# Shaping a nanobody against a bacterial nucleotidyltransferase domain

A protein surface that mixes exposed hydrocarbon with charged side chains and open backbone poses a difficult chemical problem. A binder must cover the nonpolar parts closely enough to exclude water, yet give any polar group it buries a partner to replace the water lost. The site considered here, on a bacterial nucleotidyltransferase domain-containing protein, is such a surface, and the binder is a nanobody (VHH). The structures and all effects on binding are a prediction model's best guesses, and none has been measured.

Target sequence: MAPVDISKVKSFLAEKEKKRERQLKERLKKAHADFLSIVRMIIDKYNPRKIYQWGSLIHSEHFSELSDIDIALEGISSVEQLFQLYGDAMKMTDFPLDIVEIEKLEPEFRKIIIEHGKLIYEREDKNIGSD

Starting nanobody sequence: QVQLVETGGGLVQAGGSLRLSCAASGNIINFDIWGWFRQAPGKQRELVAAIFSNGSTSYADSVKGRFTISRDNTKGSVYLQMNSLKPEDTAVYYCAAKYRISPGLVEDYWGRGTQVTVSS

Folding the sequences together gives this model.
């Protein structure tokens, strides 16, 4: 009777953990690709002043299947545009999507995004003199 | 089958208040975004207020400080508290919601509308 091979059990568990890590990395890559596509759409169609990335995409070592794509916008003045923008973005990803207007956030949450988030886009505003 | 049903409309004098409610009649309670729209006679429908899945809100300038949107995820419901009403708030009010069914497929749901009339 052959004894139970402890090294084979350890090897099986290690391989299972490597597969889980690979699957999580692939989800992170897909989420990041979706994020980039959504950012380009927002810039092109809605002309925001600023876009920040925050949440789990910045902290990829904590990424999970339940992680959201978290976008903060500045300079979208119309509630109708925000409603449509969110709908457009939801069509571009399978991941849970949070889009917030930074001007409307509670002050301490706004500070967290500005200080720990990543500024991805900032529009250069031009003042055109009136004749 | 999901239907949105508005209640709470009616006739009110200027300066008064109304609270609109909208509930989904189906199994969906976790809509991704809710909105309240209104349409006055001869005018285009406009979005009045929206509330996102994280609870953040946005309002049309014409109603800021007077109207408050809120949601109850346990009931699949959205509300619009309307204070300091003006005759120009007279319109049919519609609730709307967006729900992501699958990749690339987002369903929009609309209520039938409820009349709000503000007399001077």
């Amino acid at each position: 009777m052959a004894p139970v091979d402890i090294s084979k059990v350890k090897s099986f568990l290690a391989e299972k953990e490597k597969k889980r890590e690979r699957q999580l990395k692939e989800r992170l890559k897909k989420a990041h690709a979706d994020f980039l596509s959504i950012v380009r759409m927002i810039i092109d169609k809605y002309n925001p002043r600023k876009i920040y990335q925050w949440g789990s995409l910045i902290h990829s070592e904590h990424f999970s299947e339940l992680s959201d794509i978290d976008i903060a916008l500045e300079g979208i003045s119309s509630v109708e545009q925000l409603f449509q923008l969110y709908g457009d973005a939801m069509k571009m990803t399978d991941f849970p999507l949070d889009i917030v207007e930074i001007e409307k956030l509670e002050p301490e949450f706004r500070k967290i995004i500005i200080e720990h988030g990543k500024l991805i886009y900032e529009r250069e505003d031009k003042n055109i003199g009136s004749d | 089958q999901v239907q949105l049903v508005e209640t709470g409309g009616g006739l009110v004098q200027a300066g008064g208040s109304l609270r609109l409610s909208c509930a989904a009649s189906g199994n969906i309670i976790n809509f991704d975004i809710w909105g309240w729209f209104r349409q006055a006679p001869g005018k285009q429908r406009e979005l009045v207020a929206a509330i996102f899945s994280n609870g953040s809100t946005s309002y049309a300038d014409s109603v800021k400080g007077r109207f408050t949107i809120s949601r109850d995820n346990t009931k699949g419901s959205v509300y619009l508290q309307m204070n300091s009403l003006k005759p120009e708030d007279t319109a049919v009010y519609y609730c709307a919601a967006k729900y992501r069914i699958s990749p690339g497929l987002v369903e929009d749901y609309w209520g039938r509308g409820t009349q709000v009339t503000v007399s001077s």

Residues are numbered sequentially along each chain, without an antibody numbering scheme. At the outset, the binder's framework and CDR loops lie over a helical stretch of the target running from V79 to K91, and also reach the loop and strand that follow it. Each mutant carries one swap in the binder and is compared with the reference, the best design up to that point, beginning with the starting sequence.

## 1. N54T

Replacing N54 in CDR2 with threonine reduces predicted binding. The asparagine only grazes target D98 and V100, whereas threonine rests against D98 and forms a hydrogen bond with it. The contacts therefore do not explain the result, and they show that an extra hydrogen bond need not make a better design. N54 is retained.

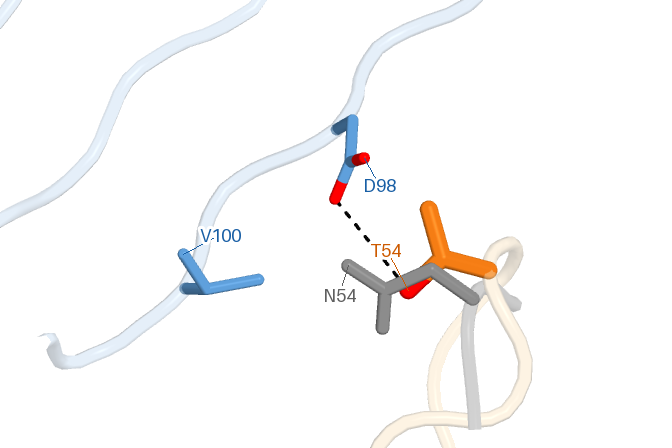
N54T beside target D98 and V100, with the old side chain gray, the new one orange and target residues blue, as in all close-ups. Throughout, dashed lines are the polar contacts of just the one model drawn; the discussion ignores those that don't recur across predictions.

## 2. S53R

With S53R, predicted binding is greatly reduced. The binder's small CDR2 serine forms a hydrogen bond to target D98, but the arginine mutant cannot be placed on the target with confidence. Although arginine could in principle pair with aspartate, its long, charged side chain is probably hard to accommodate here.

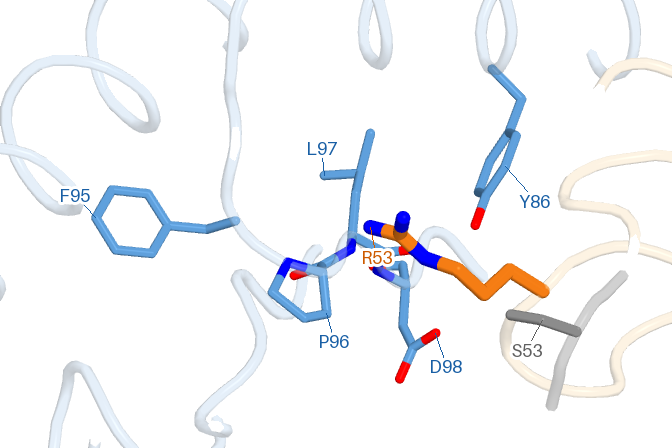
S53R overlaid on the reference pose, near target Y86 and F95 to D98.

## 3. G35R

G35R also brings a large reduction in predicted binding. The CDR1 glycine makes only glancing contact with target F83, and with arginine no reliable complex emerges. Having no side chain, glycine may be what leaves room for the phenyl ring. A position with little contact is thus not necessarily free to grow.

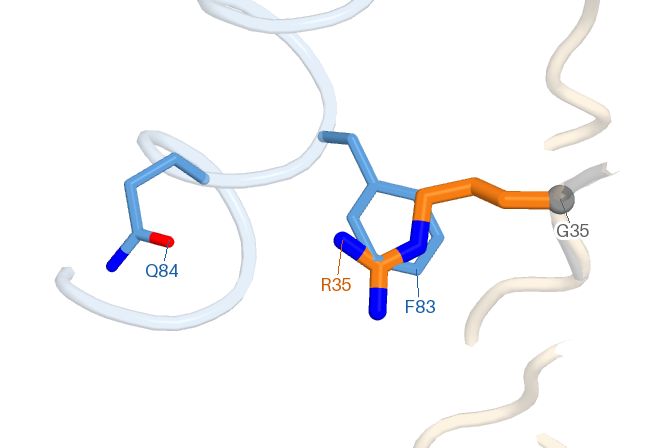
G35R overlaid on the reference pose, with target F83 and Q84.

## 4. F52L

Exchanging F52 in CDR2 for leucine sharply reduces predicted binding. The phenylalanine lies against target L82 and Y86, while the leucine mutant has no well-defined binding mode. Leucine is hydrophobic too, but it is smaller and branched, which suggests that this patch needs the broad, flat face of a ring.

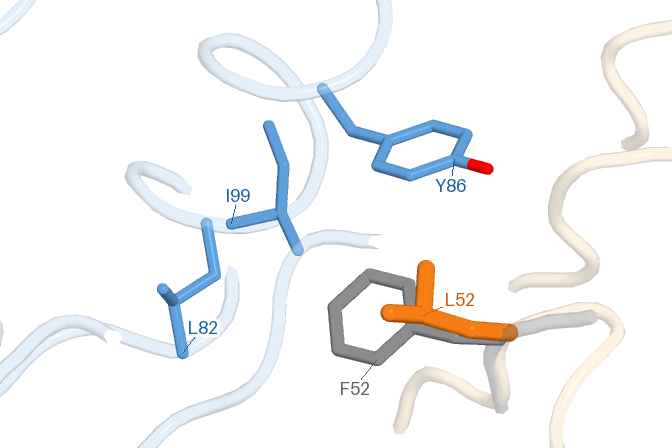
F52L overlaid on the reference pose, with target L82, Y86 and I99.

## 5. F52Q

Glutamine at the same position, F52Q, leaves predicted binding greatly reduced. Again the model finds no convincing arrangement to replace the one in which the binder's ring covers target L82 and Y86. A polar amide, which is costly to remove from water, is presumably a poor match for their largely nonpolar surfaces.

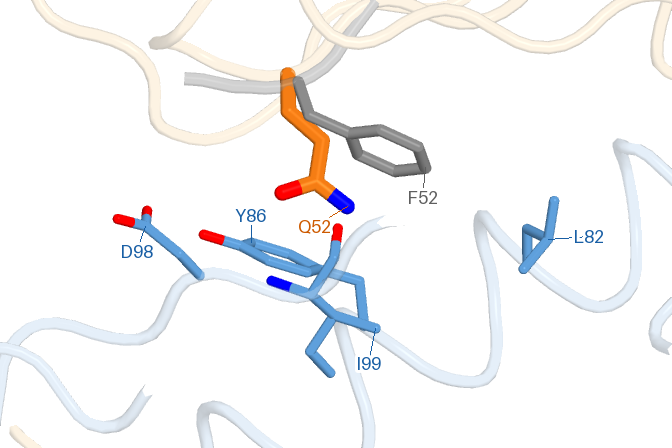
F52Q overlaid on the reference pose, with target L82, Y86, D98 and I99.

## 6. I33D

Predicted binding is much reduced by I33D. In the reference, this CDR1 isoleucine sits against the rings of target F83 and Y86; with aspartate, the placement of the nanobody becomes uncertain. The swap removes hydrocarbon and puts a carboxylate where it would face aromatic side chains, and both effects are likely to be unfavorable.

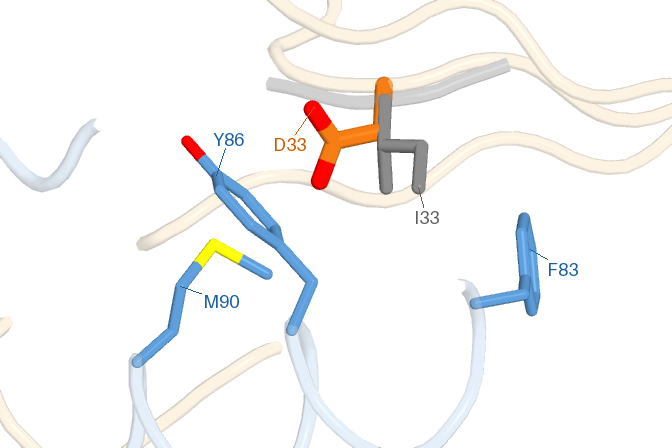
I33D overlaid on the reference pose, with target F83, Y86 and M90.

## 7. S53P

S53P improves predicted binding. The serine's hydrogen bond to target D98 gives way to contact between the proline ring and target Y86. Elsewhere, binder F52 now reaches target F83, binder N54 forms a hydrogen bond to D98, and binder S58 forms one to target K104, although binder K98 loses touch with target M90.

Proline offers a compact nonpolar surface and restricts backbone rotation, so it may both cover the tyrosine and hold CDR2 in a shape that suits its neighbors. The target's aspartate still has a partner, supplied by the next residue along. This mutant becomes the reference.

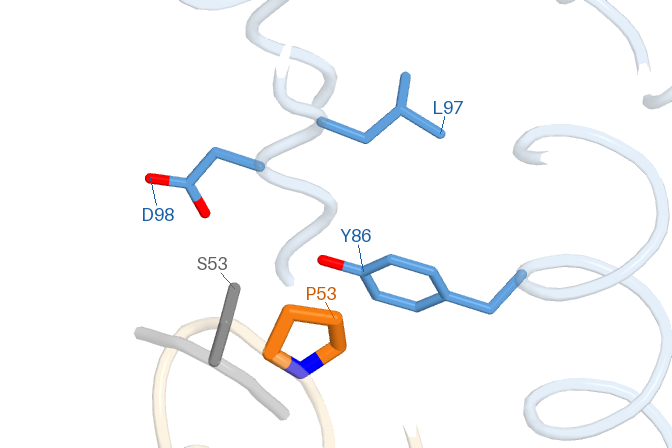
S53P with target Y86, L97 and D98.

## 8. K98E

Reversing the charge of the binder's CDR3 lysine, K98E, greatly reduces predicted binding. The lysine lies along target F83 and G87, whereas the glutamate mutant yields no trustworthy pose. Lysine has a long hydrocarbon stem suited to such contact, and glutamate both shortens that stem and changes the group at its tip. This mutant alone cannot separate the two effects.

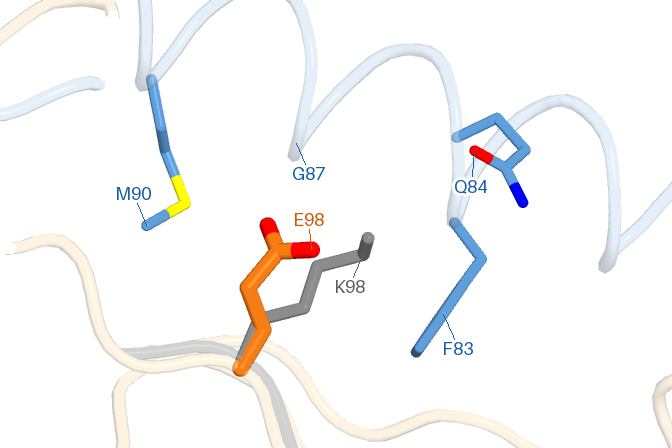
K98E overlaid on the reference pose, with target F83, Q84, G87 and M90.

## 9. D32N

Although D32N is a conservative swap, predicted binding is strongly reduced. The CDR1 aspartate touches target M90, and the asparagine mutant does not dock convincingly. That contact offers no clear explanation, since the two side chains are nearly the same size. The carboxylate might help to organize the binder's own loops, but this is conjecture.

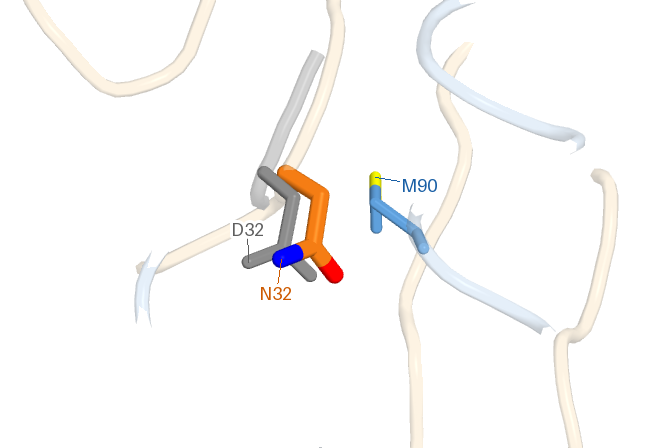
D32N overlaid on the reference pose, with target M90.

## 10. F52G

Removing the side chain at binder position 52, F52G, causes a large reduction in predicted binding. In the present reference the ring spans target L82, F83 and Y86, and without it the model cannot settle on a complex. Glycine would leave this patch uncovered and may also loosen CDR2.

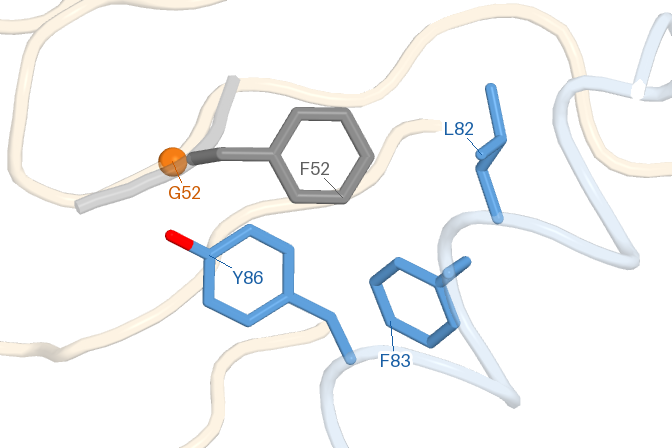
F52G overlaid on the reference pose, with target L82, F83 and Y86.

## 11. K98L

For K98L, predicted binding is greatly reduced. The complex can still be modelled, and the binder's leucine keeps the contact with target F83, but it loses the one that lysine makes with G87. Hydrophobicity alone appears insufficient here. Leucine lacks both the reach and the terminal amine of lysine, and either could matter.

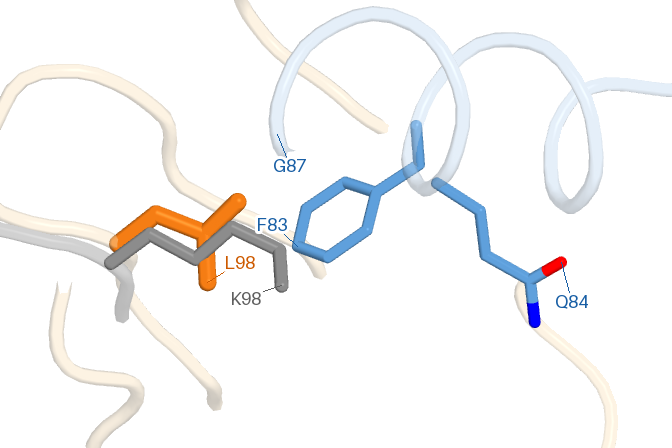
K98L with target F83, Q84 and G87.

## 12. V106T

The CDR3 swap V106T reduces predicted binding. Valine touches both M90 and K91 of the target, while threonine keeps only K91. The two residues have almost the same shape, with a hydroxyl in place of a methyl group, so the likely cause is the loss of nonpolar surface next to the methionine.

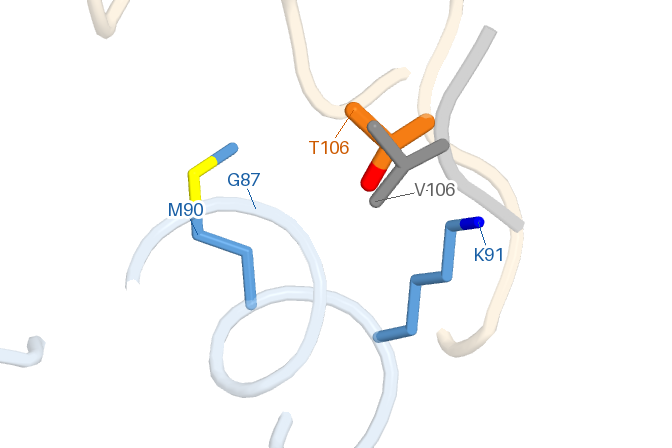
V106T with target G87, M90 and K91.

## 13. K98R

K98R preserves the positive charge, yet predicted binding is much reduced. The binder's lysine fits against target F83 and G87, but no dependable pose is found with arginine, whose wide guanidinium group may not fit the same space. Taken with the glutamate and leucine mutants, this suggests a need for lysine's particular combination of length, slenderness and charge.

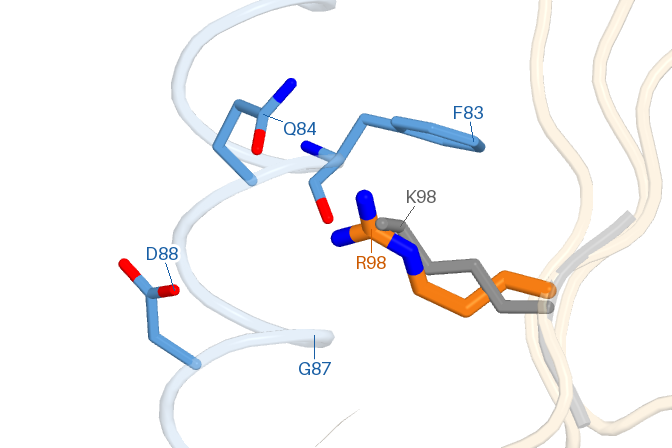
K98R overlaid on the reference pose, with target F83, Q84, G87 and D88.

## 14. P103A

Predicted binding is improved when P103 in CDR3 becomes alanine. The proline rests on target D94; the alanine instead touches T93 and forms a hydrogen bond to D94 through its own backbone. Unlike proline, alanine has a backbone NH to donate and allows the chain more freedom, which plausibly lets CDR3 meet the target loop more closely. The swap is carried forward, giving the reference S53P/P103A.

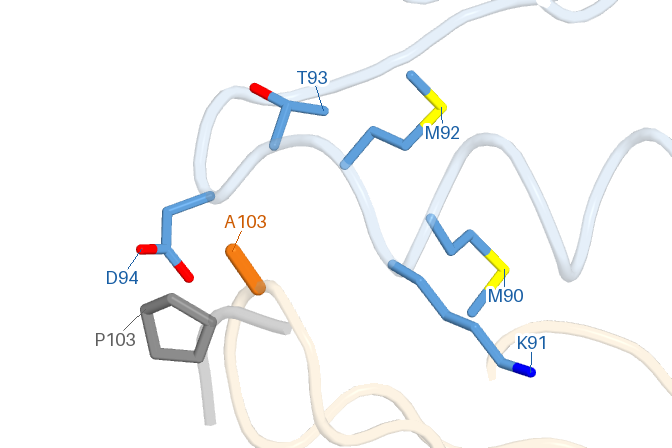
P103A with target residues M90 to D94.

## 15. P53I

Putting isoleucine at binder position 53, P53I, reduces predicted binding. Proline sits against target Y86, but isoleucine makes no persistent contact with the target despite being larger and more hydrophobic. Considered alongside serine and arginine, it suggests that proline's advantage comes from its compact ring and constrained backbone. Proline stays.

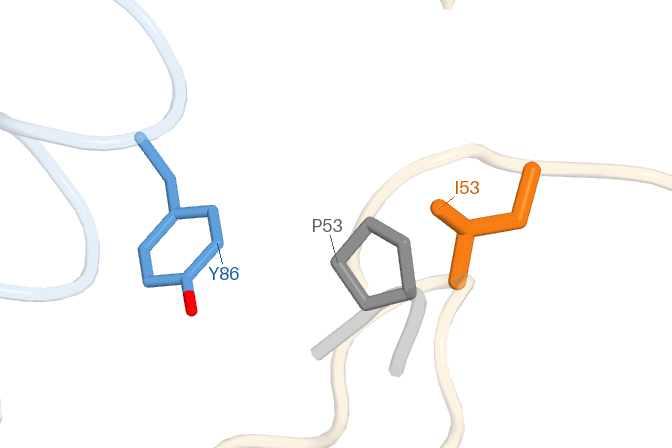
P53I with target Y86.

## 16. F52M

F52M greatly reduces predicted binding. Methionine still meets target L82 and Y86 but misses F83. Two other contacts present in the reference also disappear: binder I33 with target M90, and a hydrogen bond from binder N54 to the backbone of target I99. As with leucine, glutamine and glycine, the inference is that a rigid aromatic ring is needed to fill this patch, and it may also keep the surrounding residues in register.

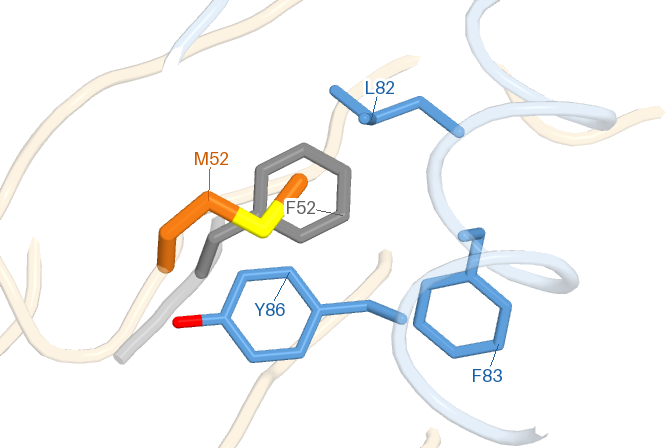
F52M with target L82, F83 and Y86.

## 17. G104R

With arginine in place of the binder's G104, predicted binding is sharply reduced. This CDR3 glycine shares a main-chain hydrogen bond with target K91, whereas arginine has no lasting contact and the nanobody shifts on the target. Binder R100 leaves target D94, binder A103 leaves T93, and binder N54 loses its bond to the I99 backbone. Glycine probably permits a close approach or a loop conformation that a large side chain prevents.

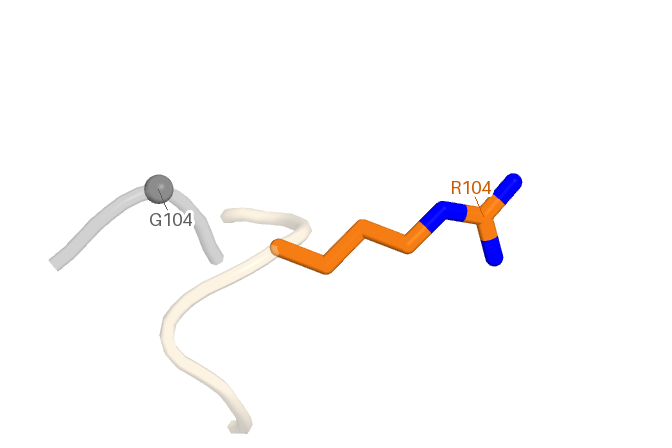
G104R with the earlier binder overlaid on the new pose, and no target residue near enough to be drawn.

## 18. T57I

The CDR2 swap T57I reduces predicted binding. Threonine only brushes target K104, and isoleucine has no consistent contact with the target. So marginal a difference does little to explain the outcome, though the added hydrocarbon evidently finds nothing on the target to cover. T57 is retained.

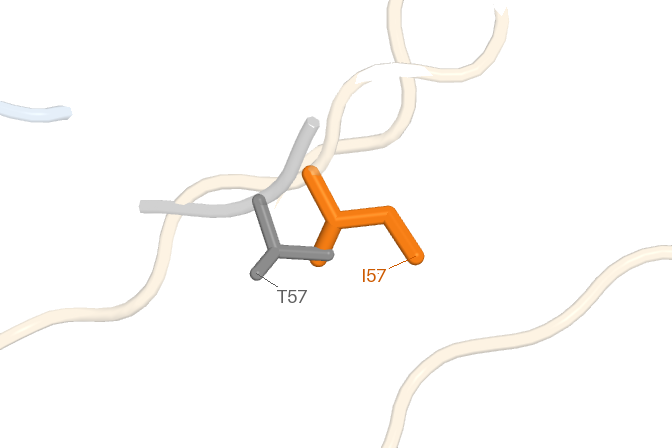
T57I, with no target residue near enough to be drawn.

## The resulting design and the demands of the site

The best design is S53P/P103A. Its predicted binding is greatly improved over the starting nanobody, although the modelled interface is only moderately confident.

Final nanobody sequence: QVQLVETGGGLVQAGGSLRLSCAASGNIINFDIWGWFRQAPGKQRELVAAIFPNGSTSYADSVKGRFTISRDNTKGSVYLQMNSLKPEDTAVYYCAAKYRISAGLVEDYWGRGTQVTVSS

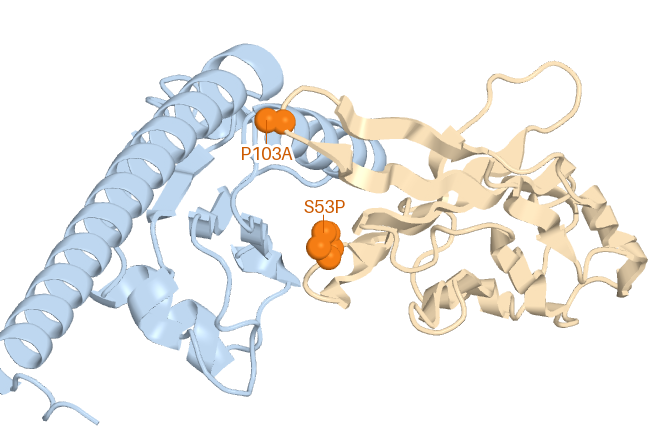
The whole final complex, with the target pale blue, the binder pale orange and the side chains changed by S53P/P103A as orange spheres.

The predictions favor close, largely nonpolar coverage of target L82, F83, Y86 and M90. In the binder, this calls for an aromatic ring at 52, a branched hydrophobic residue at 33, a compact proline at 53 and a nonpolar valine at 106. Lysine is preferred at binder position 98, across target F83 and G87, and aspartate at 32, for less clear reasons. Framework residues F37, L47 and S58 extend the interface over target V79, E80 and F83, though none was varied.

Around this core, the favored hydrogen bonds often involve backbone. Binder N54 engages target D98 and the main chain of I99, while binder R100, also untested, bonds to the main chain of T93 and F95. Small residues at binder positions 103 and 104 appear to let the CDR3 backbone itself reach target D94 and K91.

The predictions disfavor arginine at binder positions 35, 53 and 104, where room seems limited, and polar replacements at 33, 52 and 106. They also discourage adding hydrocarbon that has no partner, as at 57, and assuming that chemically similar residues are interchangeable, since D32N, F52L and K98R each carry a large predicted cost.